Engineer: The target is a DNA-binding protein from Desulfovibrionaceae.

Target sequence: MNKVDWERPLNEDEKEFKAMVTDHLPAIVCRTEIAKLTGGWLTLNTIKKDDSNGTGPRKRFTSGRKVLYRRDDLIEYGIRRFGLVEIKGIAA

Starting minibinder sequence: SQEQQNQQEDEKFKKVVKESEELLKRHPGDKNAQHIHGLLSFIYDVLMPSKDPEIRKLARKFMRKWNKVFQVYKAKLEAEERKKKGGGQ

Computed backbone of the complex, before any changes:
């Protein structure tokens, strides 16, 4: 049902990962720069599809033709959507 | 020495990122291979070069953790490759 559960608190590993990534992203991230800024971890095509489905980052903005995200919402989207938890579950 | 161990580990991680890229090339539609490669590349290419030694330490910690996950998933996909060949060598 829900691909992203925004009400689930981040665990300690996820909090550490978010803190680490925060220093390396601008405070506001343009959608078209996501893959470059995240080294391919997050991609334009996936986030566009998720936004269209209502399962993207918690909030987004527009400025003219640009779609923008706060870095915190973007990082949490990445963690919750593709997640350290989901990768770990597949490893079993 | 610790410095030599870190250098050896960083070279290992470079190989791990390359292995994840090669696995993705063999399985280009596999979403988990795509996400694992992207995550390993992000940590290695973006976070490990940080000028902040605490960030480098955390990046190595996460590389170790996700290399473990990657090796398990790689083995799963490679087992599937052998079954498609009718038993493999």
């Amino acid at each position: 049902m829900n691909k992203v559960d925004w009400e689930r608190p981040l665990n300690e590993d996820e909090k550490e990962f978010k803190a680490m990534v925060t220093d390396h992203l601008p405070a506001i991230v343009c959608r078209t720069e996501i893959a470059k800024l995240t080294g391919g971890w997050l991609t334009l095509n996936t986030i566009k599809k998720d936004d269209s489905n209502g399962t993207g980052p918690r909030k987004r903005f527009t400025s003219g033709r640009k779609v923008l995200y706060r870095r915190d919402d973007l990082i949490e989207y990445g963690i919750r959507r593709f997640g350290l938890v989901e990768i770990k579950g597949i490893a079993a | 020495s610790q410095e030599q161990q870190n250098q050896q580990e960083d070279e290992k991680f470079k190989k791990v990122v390359k292995e994840s890229e090669e696995l993705l090339k063999r399985h280009p539609g596999d979403k988990n291979a795509q996400h694992i490669h992207g995550l390993l590349s992000f940590i290695y290419d973006v976070l490990m070069p940080s000028k902040d030694p605490e960030i480098r330490k955390l990046a190595r910690k996460f590389m170790r953790k996700w290399n473990k996950v990657f090796q398990v998933y790689k083995a799963k996909l490679e087992a599937e490759e052998r079954k498609k060949k009718g038993g493999g060598q």

Analyst: Every structure and binding outcome here is a computed prediction, not a measurement.

Engineer: The first step changes binder Gly38 to Leu and Val69 to Ile. Gly38 grazes target Thr38 through Trp41, and Val69 rests on target Ile87. Would I regret ordering that, binding-wise?

Analyst: Not really; predicted binding is about unchanged. Leu38 only brushes target Gly40, and Ile69 skims target Val85 and Ile87, so the added bulk seems to find little to grip. The starting design remains the current lead.

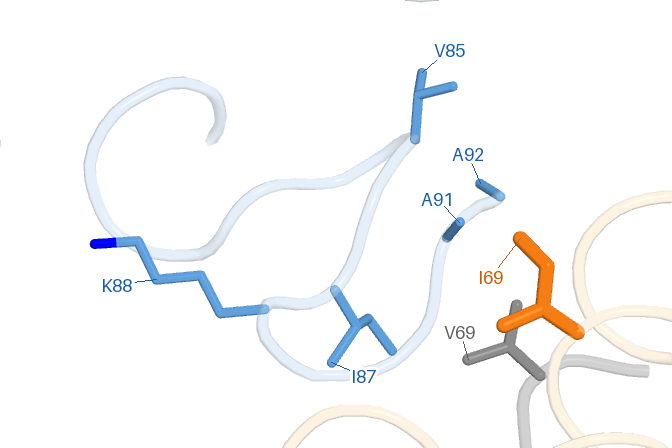
Binder Val69 to Ile near target Val85 and Ile87, with the old side chain gray, the new one orange and target residues blue. Here and below, any dashes link polar atoms that lie close in one sampled model; the text counts only contacts that most of the models share.

Engineer: Binder His35 lies against target Phe82. How does His35 to Gln affect the thermodynamic favourability of binding?

Analyst: It is essentially unaffected in the model, so His35 stays. Gln35 also meets target Phe82, suggesting that this contact needs no ring.

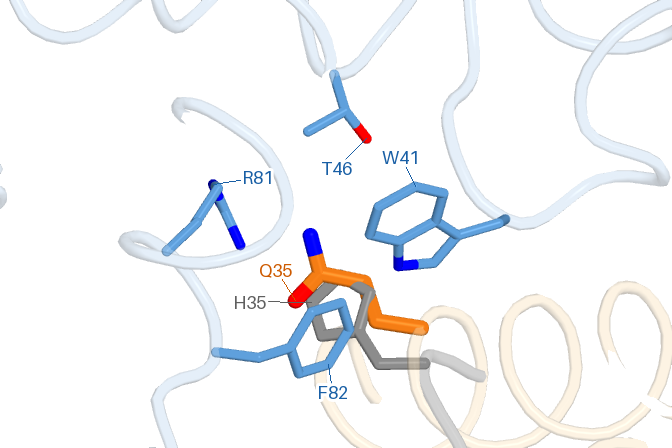
Binder His35 to Gln near target Trp41 and Phe82.

Engineer: Binder Leu39 touches target Phe17 and Trp41, and binder Trp66 touches target Leu84 and Ile87. Does Leu39 to Val with Trp66 to Asp cost us anything?

Analyst: Yes, predicted binding weakens, and the pair is dropped. No reliable bound arrangement emerges. Shortening one hydrophobic side chain or putting an acid beside nonpolar residues could each be responsible.

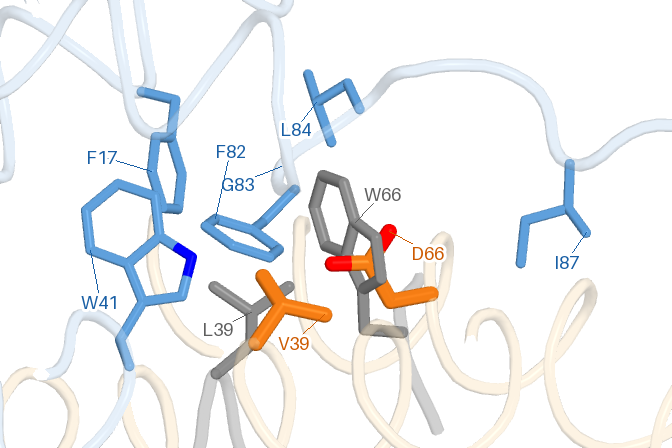
Binder Leu39 to Val and Trp66 to Asp near target Phe17, Trp41, Leu84 and Ile87.

Engineer: Binder Lys65 forms a salt bridge with target Asp13. Say whether Lys65 to Glu hurts or helps.

Analyst: Neither, by prediction, so Lys65 stays. Glu65 has no stable target contact. The lost bridge probably contributes little, as is common where water competes for charged groups.

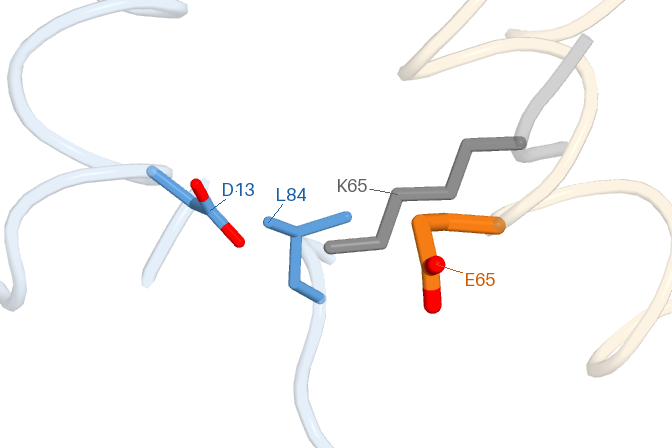
Binder Lys65 to Glu near target Asp13 and Leu84.

Engineer: Can you help me understand how binder Trp66 to Lys affects recognition? That tryptophan sits in helix 3, against target Leu84 and Ile87.

Analyst: Predicted recognition improves greatly, and this becomes the current lead. Lys66 hydrogen-bonds to the backbone of target Leu84, and binder Val69 gains contact with target Val85. Removing the bulky indole may let this target loop settle against the helix.

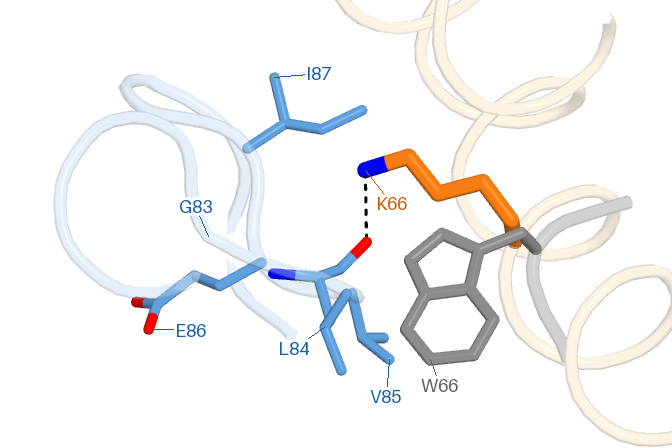
Binder Trp66 to Lys near target Leu84, Val85 and Ile87.

Engineer: Binder Asp45, in helix 2, has no consistent target partner. Is Asp45 to Gln a substitution I'd regret ordering?

Analyst: Not really; computed binding is about the same, and the current lead stands. Gln45 finds no partner either, which may explain why removing the charge matters so little.

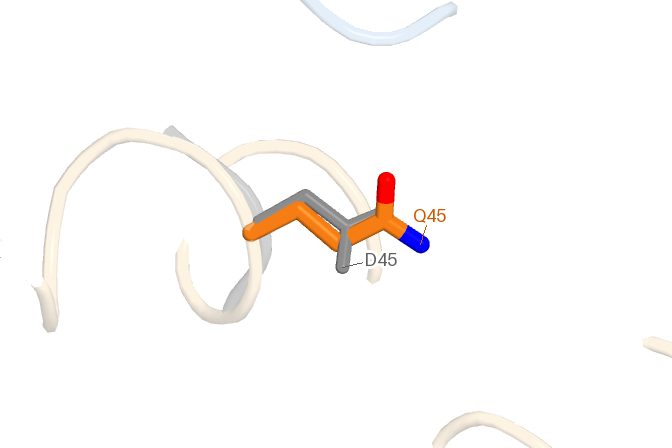
Binder Asp45 to Gln, with no target residue near enough to draw.

Engineer: Now binder Asp45 to Gln comes with Pro49 to Glu. Neither old residue holds a target contact. What happens to the favourability of binding?

Analyst: It goes up in the prediction, and both substitutions join Lys66 in the current lead. Gln45 and Glu49 each hydrogen-bond to target His24, with Glu49 also lying against it. Binder Ser41 bonds to the backbone of target Gly39, and binder Phe42 and Ile43 reach target Leu25 and Met20 respectively, while binder Leu47 leaves target Met20 and His24. Replacing proline may relax helix 2 into a better fit. Since Gln45 alone is neutral, the gain probably needs Glu49, alone or in partnership.

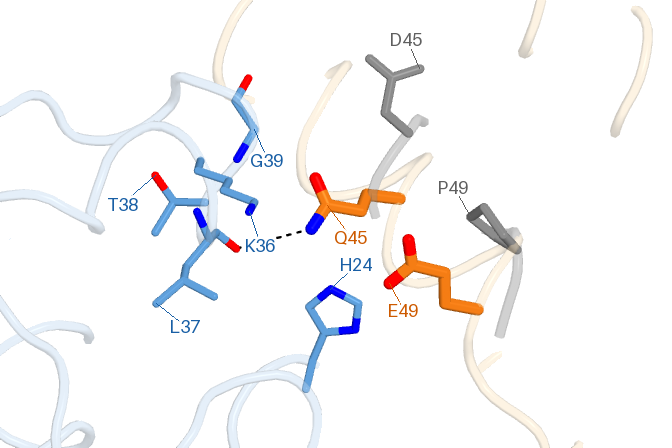
Binder Asp45 to Gln and Pro49 to Glu near target His24 and Lys36 through Gly39.

Engineer: Binder Leu39 now touches target Phe17, Trp41 and Leu84, while binder Lys61 pairs with target Glu16. Is there a binding cost to Leu39 to Phe with Lys61 to Asp?

Analyst: No cost; modelled binding holds, though neither is carried forward. Phe39 keeps the same partners, while Asp61 loses the salt bridge. The patch apparently accepts another large hydrophobic residue, and the bridge looks dispensable.

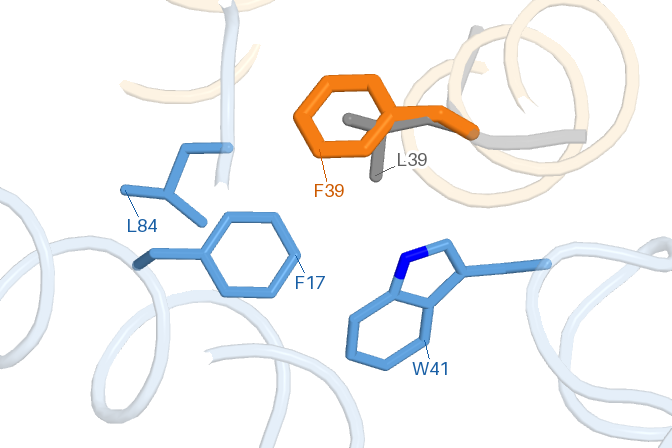
Binder Leu39 to Phe near target Phe17, Trp41 and Leu84.

Engineer: Binder His35 touches target Phe82 and hydrogen-bonds to the target's Gly83 backbone; binder Tyr73 leans on target Ile90. Does His35 to Asn with Tyr73 to Arg hurt or help?

Analyst: It hurts predicted binding badly, and both are discarded. The binder cannot be placed with confidence. Either the shorter side chain at 35 or the new charge at 73 might disturb its hold on the target's loop.

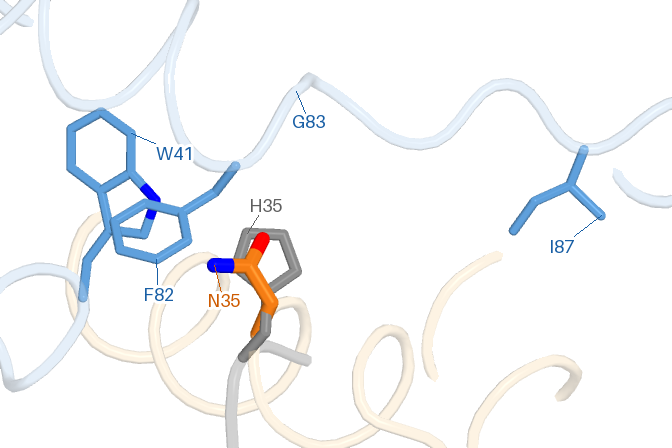
Binder His35 to Asn near target Phe82 and Gly83.

Engineer: How does recognition respond to binder His35 to Asn alone, starting from those same contacts with target Phe82 and Gly83?

Analyst: It looks essentially the same in the model, and His35 stays. Asn35 only grazes target Trp41, Phe82 and Gly83, so histidine's contacts seem optional. That points to Tyr73 to Arg, alone or in combination, for the previous loss.

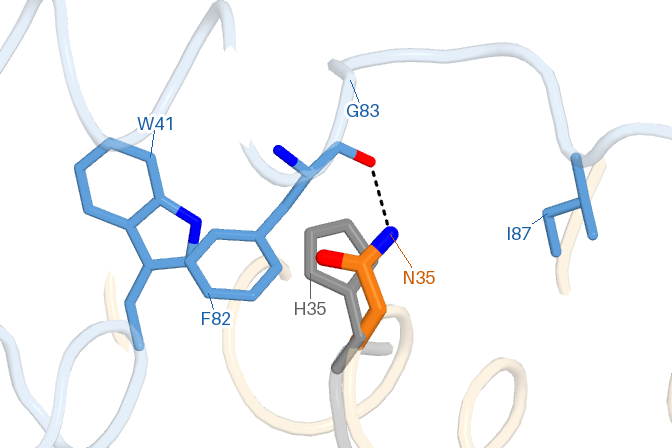
Binder His35 to Asn beside target Trp41, Phe82, Gly83 and Ile87.

Engineer: Binder Ala59 brushes target Met20, and binder Lys66 bonds to the target's Leu84 backbone. Would I regret ordering Ala59 to Ser with Lys66 to Pro?

Analyst: Not really; expected binding is similar, and the current lead stands. Ser59 still brushes target Met20. Pro66 trades the hydrogen bond for contact with target Val85, and binder Lys65 loses its salt bridge. The earlier gain at 66 may therefore owe more to removing tryptophan than to adding lysine.

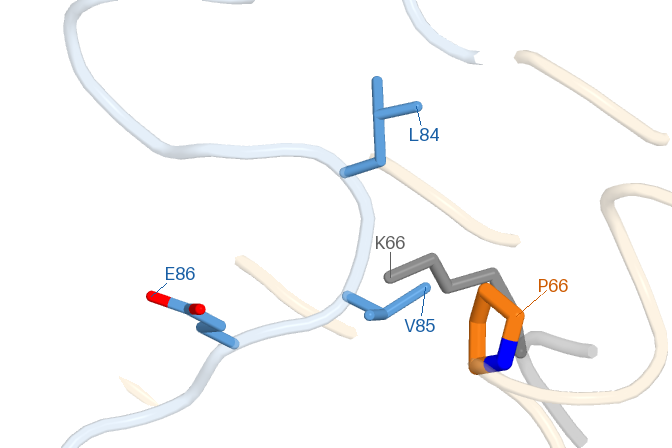
Binder Lys66 to Pro near target Leu84, Val85 and Glu86.

Engineer: Binder Leu58 touches target Glu16 and Met20, while binder Phe62 spans target Asp13, Glu16, Phe17 and Met20. How does binding favourability respond to Leu58 to Met with Phe62 to Pro?

Analyst: It is predicted to go down, so neither is kept. Met58 retains its partners, but Pro62 reaches only target Met20. Losing the broad ring and straining helix 3 is the likely cause, although neither substitution is isolated.

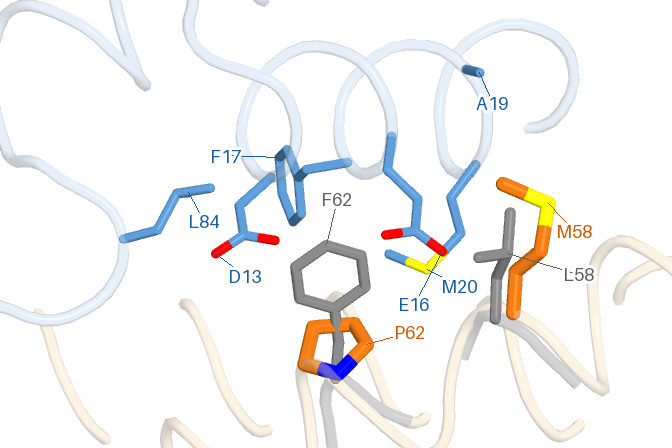
Binder Leu58 to Met and Phe62 to Pro near target Asp13, Glu16, Phe17 and Met20.

Engineer: Does binder Lys66 to Tyr cost anything, given lysine's hydrogen bond to the backbone of target Leu84?

Analyst: No, computed binding holds, and Lys66 stays. Tyr66 makes that bond too and lies against target Leu84 and Val85. An aromatic ring seems acceptable here, so tryptophan's drawback may be its particular size or shape.

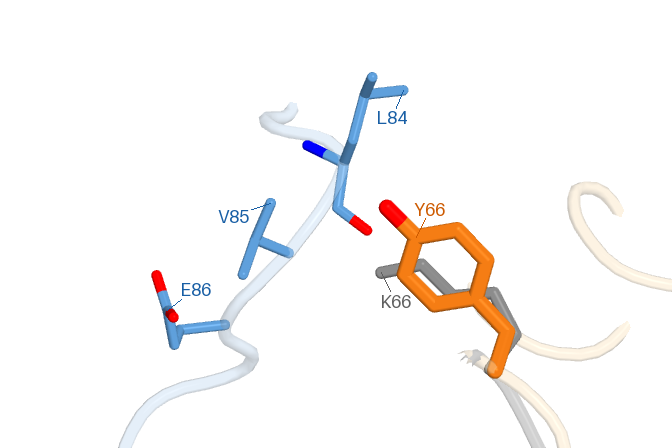
Binder Lys66 to Tyr near target Leu84, Val85 and Glu86.

Engineer: Binder Leu39 sits among target Phe17, Trp41 and Leu84. Tell me whether Leu39 to Ala helps or hurts.

Analyst: It hurts severely in the prediction, so Leu39 stays. No dependable complex emerges. Alanine is probably too small to fill a hydrophobic space that leucine and phenylalanine both cover, which also fits the loss with the valine-containing pair.

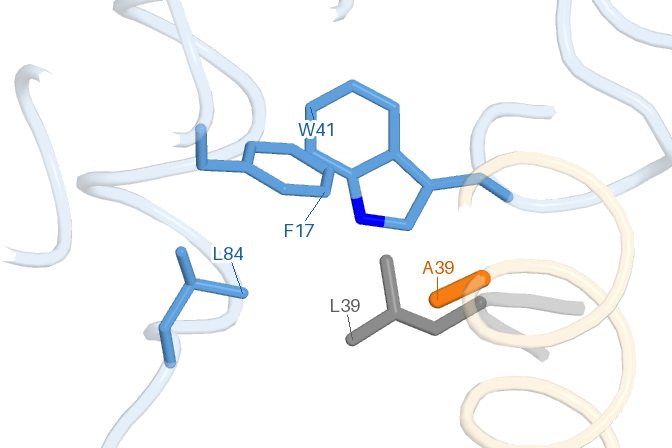
Binder Leu39 to Ala near target Phe17, Trp41 and Leu84.

Engineer: Binder Ile43 and Phe62 both touch target Phe17 and Met20, with Phe62 also reaching target Asp13 and Glu16. I wonder what Ile43 to Lys with Phe62 to Tyr does to recognition.

Analyst: Predicted recognition suffers greatly, and the pair is dropped. The binder's placement is too uncertain to assign contacts. Burying a charge or a hydroxyl on this greasy patch could be costly, but their effects cannot be separated.

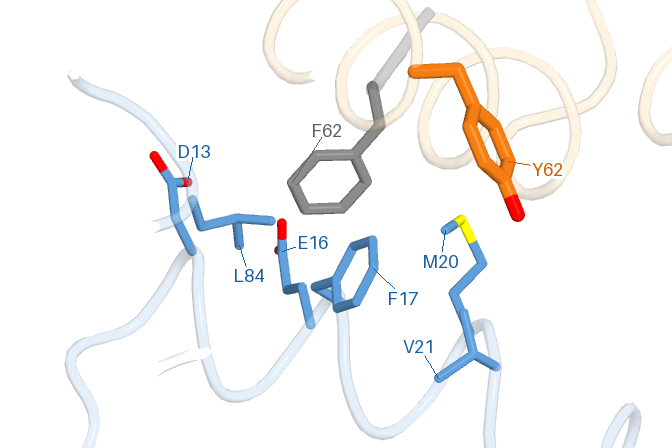
Binder Phe62 to Tyr near target Phe17 and Met20, with the variant laid onto the earlier design's pose.

Engineer: Binder Asn32 rests on target Ile87, and binder Ala59 just reaches target Met20. Is Asn32 to Asp with Ala59 to Arg an order I'd regret?

Analyst: Probably; predicted binding gets much worse, so the current lead stands. Asp32 loses its contact. Arg59 meets target Met20, but binder Ile55 leaves it, binder Leu39 leaves target Leu84, and binder Ser41 loses its hydrogen bond. An acid beside isoleucine, crowding by arginine, or both may shift the interface.

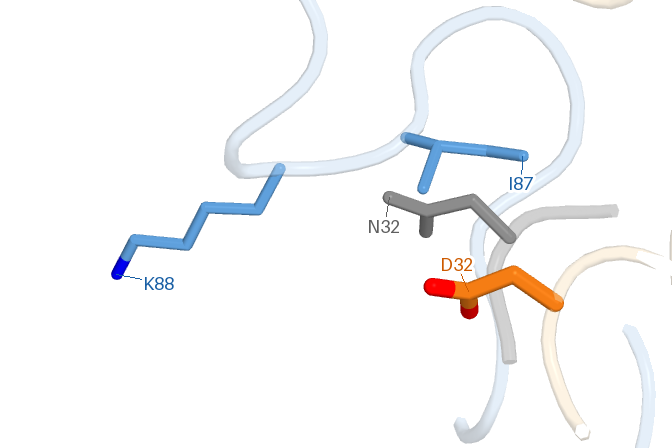
Binder Asn32 to Asp near target Ile87 and Lys88.

Engineer: Binder Val46 and Glu49 both touch target His24, and Glu49 hydrogen-bonds to it. How do Val46 to Phe and Glu49 to Lys affect the favourability of binding?

Analyst: It falls sharply in the model, and neither is kept. Phe46 touches target His24 and Leu25, but Lys49 has no lasting partner. Binder Ile43 and Leu58 leave target Met20, and binder Ser41 loses its bond. The larger ring may wedge the surfaces apart, or losing glutamate's grip may loosen them.

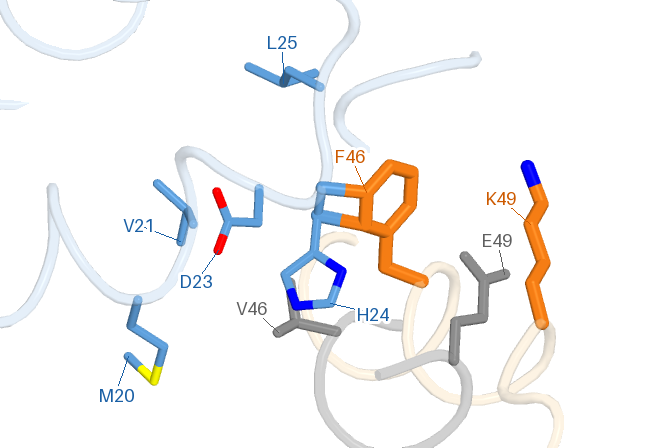
Binder Val46 to Phe and Glu49 to Lys near target Met20, His24 and Leu25.

Engineer: Binder Gln45 hydrogen-bonds to target His24, and binder Lys61 bridges to target Glu16. Does Gln45 to His with Lys61 to Val cost us binding?

Analyst: Yes, predicted binding declines, and both are dropped. Neither new residue keeps a target contact. Binder Leu47 and Ser50 engage target His24 instead, while binder Phe42 and Ile43 lose target Leu25 and Met20 respectively. Since losing the bridge is tolerated in an earlier pair, position 45 is the likelier cause, though valine could also unsettle helix 3.

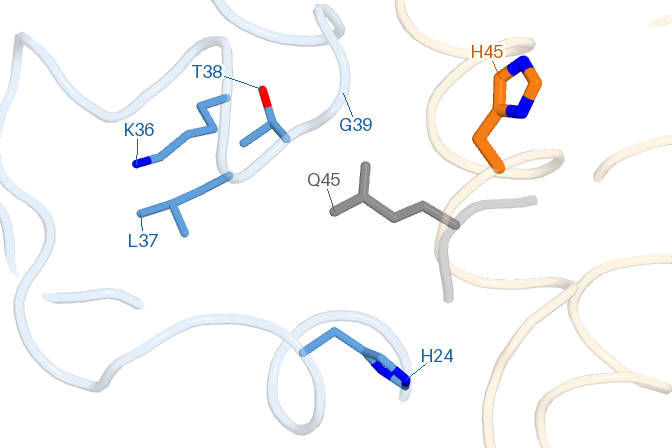
Binder Gln45 to His near target His24 and Lys36 through Gly39.

Engineer: Which design comes out best overall?

Analyst: The one carrying binder Asp45 to Gln, Pro49 to Glu and Trp66 to Lys. It is predicted to bind far better than the start, with a confidently modelled interface.

Final sequence: SQEQQNQQEDEKFKKVVKESEELLKRHPGDKNAQHIHGLLSFIYQVLMESKDPEIRKLARKFMRKKNKVFQVYKAKLEAEERKKKGGGQ

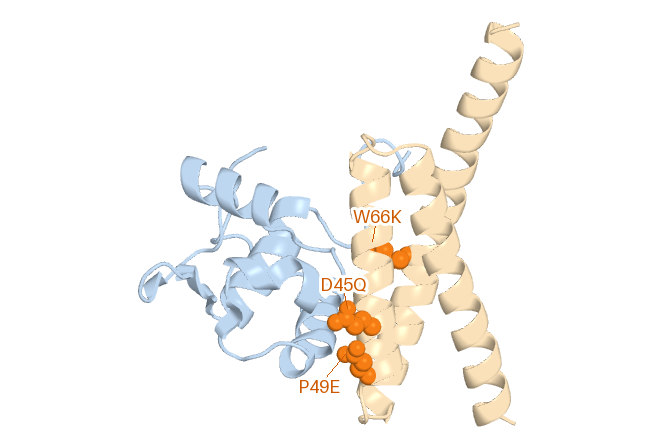
The whole final complex, with the target pale blue, the binder pale orange and side chains that differ from the start as orange spheres.

Engineer: So what does this target want from a binder?

Analyst: The predictions favor hydrophobic cover for target Phe17, Met20 and Trp41, supplied by binder Leu39, Phe42, Ile43 and Phe62. The clearest evidence is at 39, where leucine or phenylalanine serves and alanine does not. Support for 43 and 62 comes from paired substitutions, and for 42 from contacts alone. At target His24, they favor hydrogen-bonding partners, here binder Gln45 and Glu49 together. Beside target Leu84, binder position 66 does better with lysine than tryptophan and also tolerates tyrosine or proline.

Binder His35 and the salt bridges from Lys61 and Lys65 look negotiable. With the caution that these come from pairs, the predictions favor avoiding new charges at binder positions 32, 43, 59 and 73, which face nonpolar target residues, as well as proline at 62 and a bulky 46 combined with lysine at 49.